# A nanobody against the CcdB toxin of Henriciella

The target is the toxin CcdB from Henriciella, a member of a family known for poisoning bacterial DNA gyrase.

Target sequence: MDERFAVHEISDDPEQLIVLLQYPRVDTGPAVLVAPLLADKILRPIPPVTIDVVVRDKSFILATHQLSAFPKQLIGRRVGSLIDHEYDIQRALSRLFSGN

Starting nanobody: QVQLVESGGGLVQAGGSLRLSCAASRRLLSLNAMAWFRQAPGKEREFVAKIEWSDGSTTYGDSVKGRFTISRDKGKNTVYLQMDSLKPEDTAVYYCAARILGSTSVEPESFHYWGQGTQVTVSS

Co-folded model of the target and the binder:
Amino acid sequence: MDERFAVHEISDDPEQLIVLLQYPRVDTGPAVLVAPLLADKILRPIPPVTIDVVVRDKSFILATHQLSAFPKQLIGRRVGSLIDHEYDIQRALSRLFSGN
Amino acid sequence: QVQLVESGGGLVQAGGSLRLSCAASRRLLSLNAMAWFRQAPGKEREFVAKIEWSDGSTTYGDSVKGRFTISRDKGKNTVYLQMDSLKPEDTAVYYCAARILGSTSVEPESFHYWGQGTQVTVSS
């Protein structure tokens, strides 16, 4: 099963969603790389680094440029996956890290 | 749902002082930083001050540096803004904000929780 780009609540607040940007079975210790899902009214889009998505029937912007290490113990319930956006996410990360 | 509640706003004469408080409704273990922003009528929201939650490091906007002091009480889940030497141009709605992801940004878009704001009015 491909677990990449899983969408999780944070354990502090189920209404705040994060997307795992690293493969879950890669062990990097106590933190994993994530990016937030933000309500689309908060962030102006910056394509291709921002990606419009829908999770649980609500619109969000995936803000890949807000990439961060997030404590594993604070990752909450899995609520979905953005694997259907794999190309868009990889393009966003390529823009950020390689300029492509 | 986590709520940020600001207090301490009001009317003050130029040269005076006010202390704003912002309490989170519950502890956030994921908390990275808290900040104050302000917005005057007809202007965009302006960064005022930020405090990193773990080590207490502070950053200030140029217009308030030397006059305002941000501080925190981790035990009370509260951030404070001490505003001294107030000027009429400090008149604005002051917003508390919190961030759960690591970042050095002071842009509003990097903050994930926002309070409703508290009015500060500085009369001349």

The site on the target is a largely hydrophobic sheet surface that includes Ile10, Ile18, Val34, Pro36 and Phe70, along with the polar Gln16 and Ser68. Around it lie an acidic loop (Asp12, Asp13, Glu15), the loop residues Leu43 and Gln66, and Leu74 on a helix. The nanobody, numbered sequentially here, engages mainly through CDR1 and CDR3. All structures and shifts in binding are computed, and none has been checked by measurement.

## CDR3 on the sheet

The first candidate makes two CDR3 changes, Ile100Phe and Leu101Met, and computed binding goes up. Ile100 touches only the target's Ile10, whereas the phenyl ring also reaches Gln16, Ile18 and Phe70. Met101 keeps Pro36 and Ser68 and trades Phe70 for Val34. The ring's broader coverage is a plausible cause, though neither change is tested alone. This becomes the baseline.

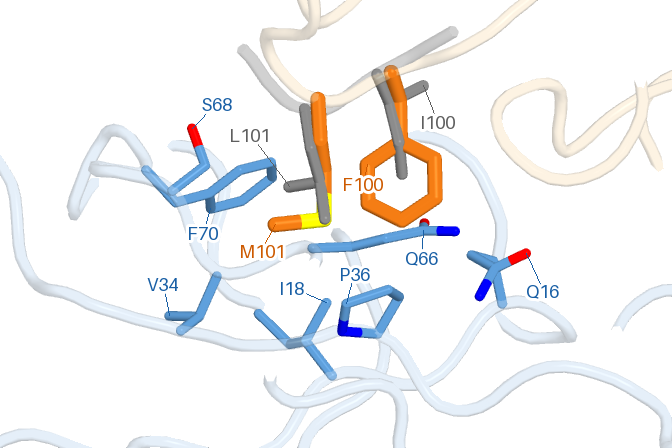
Ile100Phe and Leu101Met near the target's Ile18, Val34 and Phe70, with old side chains gray, new ones orange and target residues blue. The close-ups each come from a single predicted structure, whose polar contacts are dashed; some don't hold up in repeat predictions, and the text doesn't count them.

Phe100Val with Met101Thr underperforms badly in silico, and no reliable complex emerges. Both replacements are short and β-branched, so they probably cannot span the surface from Ile18 to Val34 that the longer pair covers.

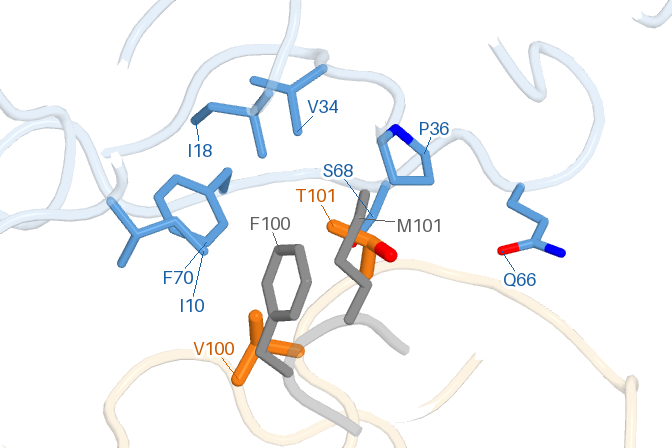
Phe100Val and Met101Thr beside the target's Ile10, Ile18 and Pro36.

## CDR1 and the acidic loop

Ser30Pro, in CDR1, brings a large predicted loss, with no trustworthy placement of the nanobody. Ser30 hydrogen-bonds to the target's Asp12 through both backbone and side chain, and rests against Phe70. Proline has neither an amide hydrogen nor a hydroxyl, which likely removes that grip.

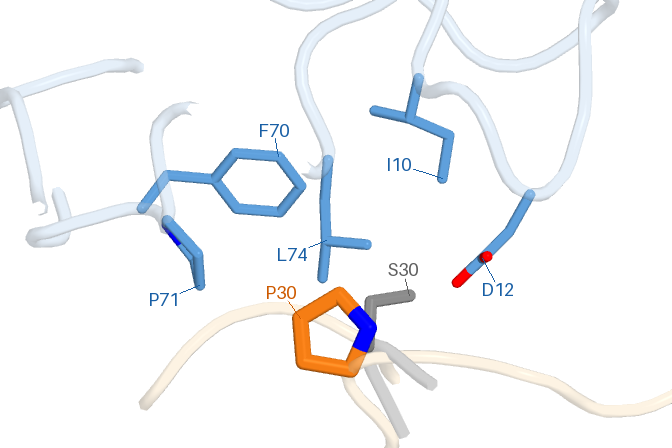
Ser30Pro laid onto the earlier design's pose, near the target's Asp12 and Phe70.

Leu28Phe, also in CDR1, comes out ahead in the prediction and is carried forward. Both side chains lie against the target's Asp12, and the flat ring may simply offer it more surface. Elsewhere, the binder's Phe100 gains Pro36, while Gln1 loses Glu15 and Tyr113 stops packing against Asp13, so a small resettling of the interface may contribute.

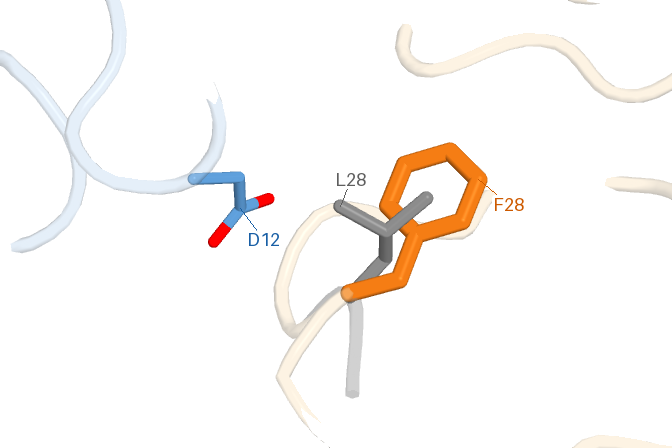
Leu28Phe next to the target's Asp12.

## Across CDR1 and CDR3

Leu29Asp, Met101Leu and Val106Thr together give a predicted gain and form the new baseline. Leu101 gives up methionine's contacts with the target's Val34, Ala35 and Leu67, keeps Pro36 and Ser68, and recovers Phe70. Asp29 retains the backbone hydrogen bond to Asp12, but loses Leu74 and brings a negative charge near that same aspartate, hardly an obvious benefit. Position 106 makes no lasting target contact with either side chain.

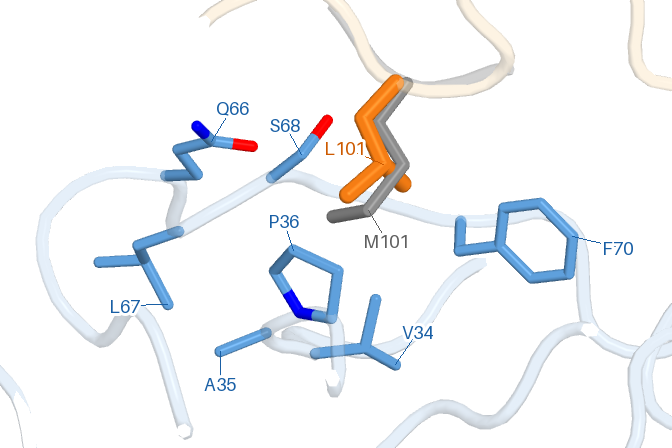
Met101Leu among the target's Val34, Pro36, Ser68 and Phe70.

With Leu101Met alone, computed binding goes down. Methionine again reaches the target's Val34 and Leu67 at the expense of Phe70. Leucine is therefore preferred in this background, perhaps because it meets Phe70 and has less flexibility to lose on binding. This suggests that it contributes to the preceding gain.

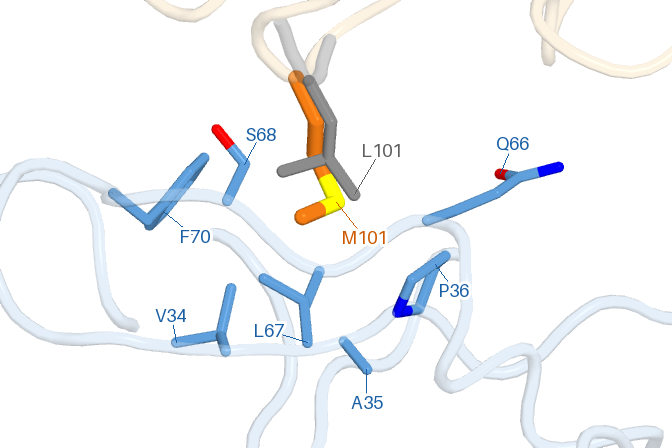
Leu101Met with the target's Val34, Leu67 and Phe70.

## CDR1 around Asp12

Phe28Ser comes out far behind in the prediction. Serine only grazes the target's Asp12, and the binder's Ser30 loses Phe70. Asp29 moves away from Asp12's charge and Val2 picks up Asp13, but these evidently do not compensate. Bulk at position 28 seems to help seat the loop.

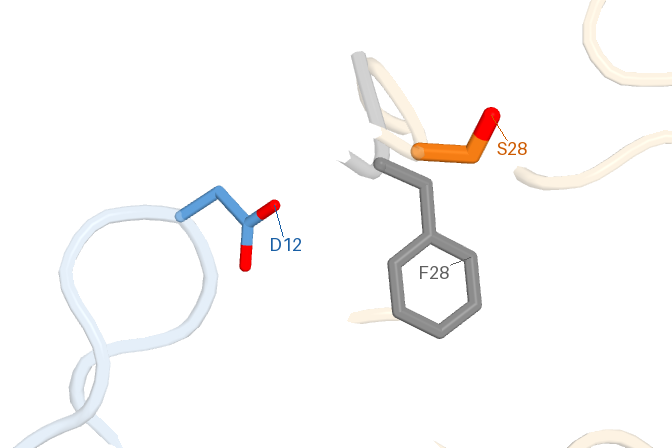
Phe28Ser beside the target's Asp12.

Computed binding falls steeply with Ser30Tyr. The ring finds the target's Ile10 and Leu74, but serine's hydrogen bonds to Asp12 and its contact with Phe70 disappear. The binder's Phe28 and Asp29 also lose their packing and hydrogen bond to Asp12, and Phe100 loses Pro36. Tyrosine appears too large to let CDR1 sit close to the acidic loop.

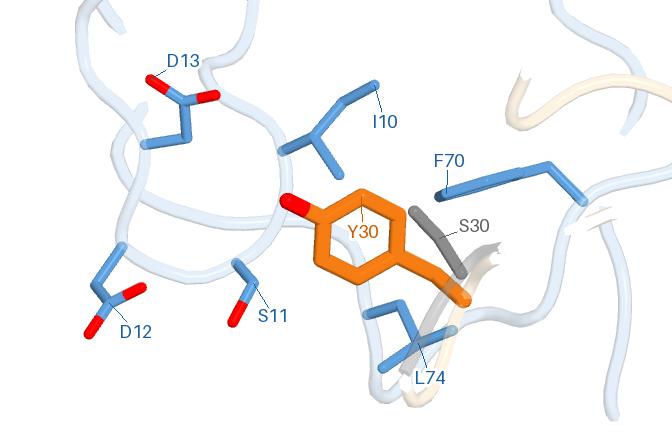
Ser30Tyr near the target's Ile10, Asp12 and Leu74.

## The sheet and its borders

The CDR3 changes Phe100Leu, Leu101Trp and Tyr113Leu produce a large predicted loss and no dependable model of the complex. Leucine offers less surface than Phe100, tryptophan may crowd the space by the target's Pro36 and Phe70, and Leu113 cannot make tyrosine's hydrogen bond to Asp13. Any of these could be responsible.

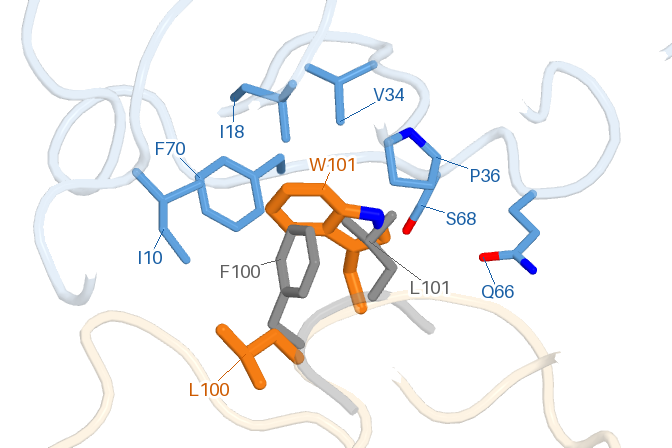
Phe100Leu and Leu101Trp laid onto the earlier design's pose, near the target's Ile18, Pro36 and Phe70.

A candidate carrying Phe28Tyr, Ser110Ala and Tyr113Arg strongly underperforms in silico, and its binding mode is uncertain. In the baseline, Phe28 lies on the target's Asp12, Ser110 just brushes Gln66, and Tyr113 bonds to Asp13. Arginine might be expected to suit an acidic loop, but here its charge brings no net benefit, and the contacts do not single out a cause.

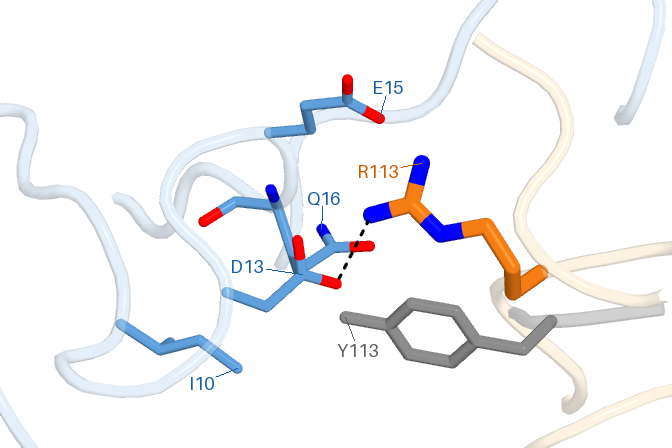
Tyr113Arg near the target's Asp13, Glu15 and Gln16.

Leu101Phe with Gly102Arg sends computed binding sharply down, leaving no convincing complex. Gly102 hydrogen-bonds through its backbone to the target's Ser68, an approach that probably leaves little room for a side chain. The larger ring at 101 may add to the crowding.

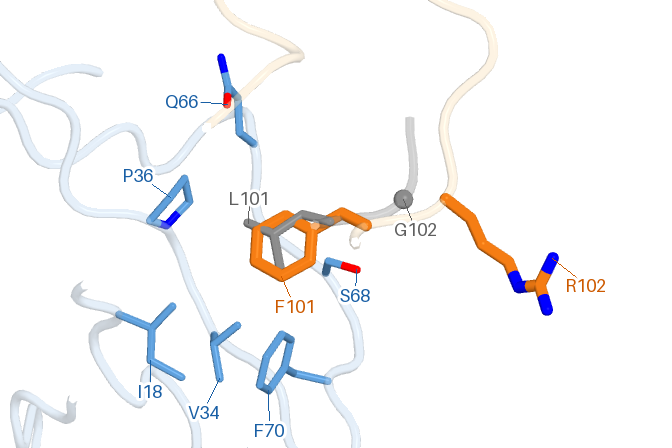
Leu101Phe and Gly102Arg by the target's Pro36, Ser68 and Phe70.

Back in CDR1, Phe28Trp with Asp29Lys comes out behind in the prediction. Tryptophan still lies against the target's Asp12, and lysine keeps the backbone hydrogen bond while removing the like-charge pairing, though it forms no salt bridge. The contacts leave this loss unexplained.

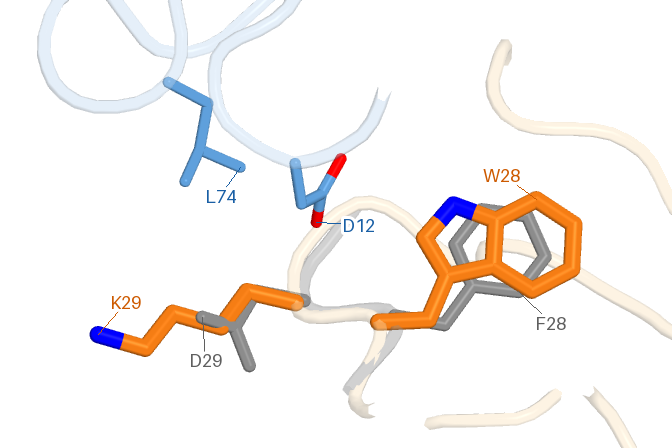
Phe28Trp and Asp29Lys with the target's Asp12 and Leu74.

Leu101Asp plus Tyr113Leu is a large predicted loss, without a credible docked structure. A carboxylate in leucine's place against the target's Pro36 and Phe70 would be costly to strip of water, and position 113 again gives up its ability to bond to Asp13.

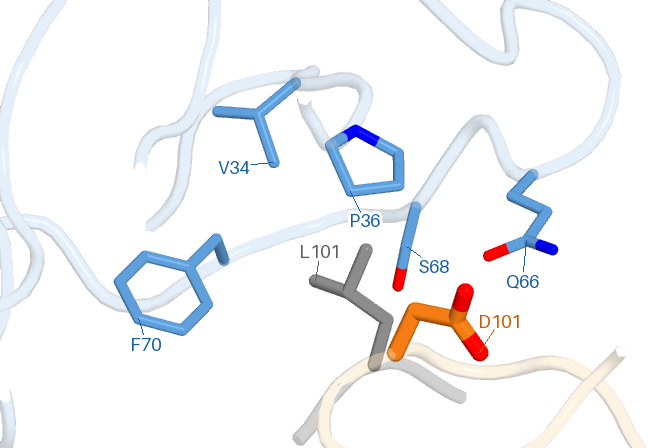
Leu101Asp laid onto the earlier design's pose, near the target's Pro36, Ser68 and Phe70.

Leu101Tyr and Gly102Asp together fall far behind in the prediction, and the nanobody cannot be placed with confidence. As with phenylalanine and arginine here, added bulk may keep the backbone of residue 102 from the target's Ser68. Both charges have now fared poorly at 102, but each alongside an aromatic at 101, so the effects cannot be separated.

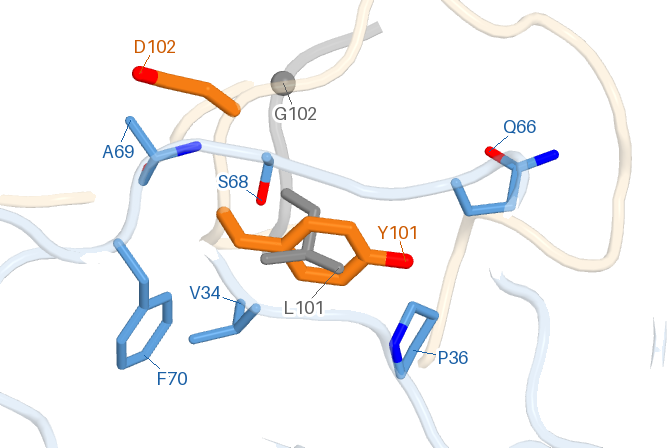
Leu101Tyr and Gly102Asp near the target's Gln66, Ser68 and Phe70.

## CDR3 at Asp13, Gln66 and the sheet

Tyr113Gln on its own underperforms by a wide margin in silico, with no well-defined complex. Glutamine can donate hydrogen bonds, but it is shorter and more flexible than tyrosine, whose rigid ring presumably holds the hydroxyl at the target's Asp13. The same loss of geometry could contribute in the earlier leucine and arginine candidates.

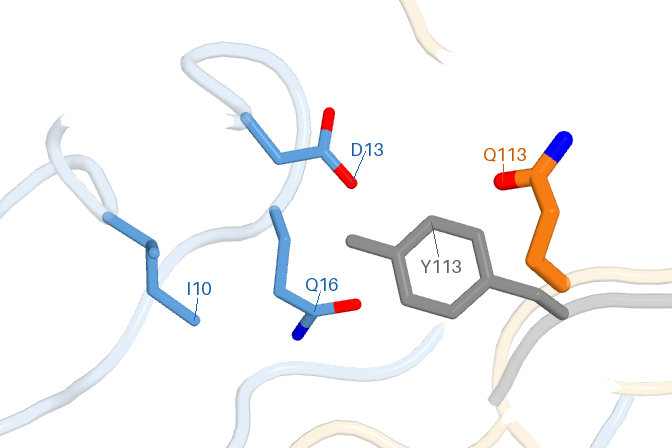
Tyr113Gln with the target's Ile10, Asp13 and Gln16.

Combining Phe28Asn, Phe100Ile and Glu109Phe drives computed binding far down, again with no reliable structure. The rings that lie on the target's Asp12 and on its sheet both go, and CDR3's Glu109, which touches Leu43 and bonds to Gln66 through its backbone, is replaced by a bulky aromatic. Their separate costs are unknown.

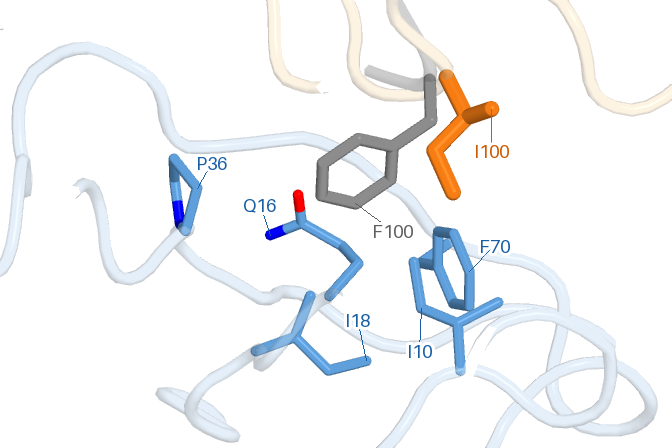
Phe100Ile by the target's Ile10, Ile18, Pro36 and Phe70.

## What the target asks of a binder

The best design is the baseline established by the fifth candidate. It differs from the start by Leu28Phe, Leu29Asp, Ile100Phe and Val106Thr, comes out far ahead of it in the prediction, and has a confidently modelled interface.

Final nanobody: QVQLVESGGGLVQAGGSLRLSCAASRRFDSLNAMAWFRQAPGKEREFVAKIEWSDGSTTYGDSVKGRFTISRDKGKNTVYLQMDSLKPEDTAVYYCAARFLGSTSTEPESFHYWGQGTQVTVSS

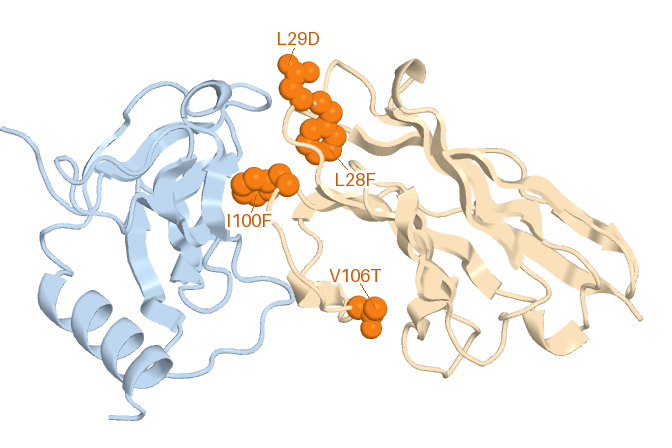
The whole final complex, target pale blue and nanobody pale orange, with side chains that differ from the start as orange spheres.

On the target's sheet, the predictions favor phenylalanine at binder position 100, spread over Ile10, Gln16, Ile18, Pro36 and Phe70, with leucine at 101 and glycine at 102 close to Ser68. The evidence for Phe100 and Gly102 comes only from combined changes. At the acidic loop, they favor phenylalanine at 28, a small hydrogen-bonding serine at 30 for Asp12, and tyrosine at 113 for Asp13. Position 29 keeps its backbone bond with varied side chains, and neither Asp29 nor Thr106 is shown to help by itself. The binder's Glu109 and His112 hold the target's Gln66 at the edge of the site.

The predictions disfavor shrinking positions 28 or 100, proline or a large ring at 30, aromatic or charged residues in the 101–102 segment, and replacing Tyr113. Acidic as the loop is, neither candidate that offers it a positive charge comes out ahead, so fit and well-placed hydrogen bonds appear to be the better guide.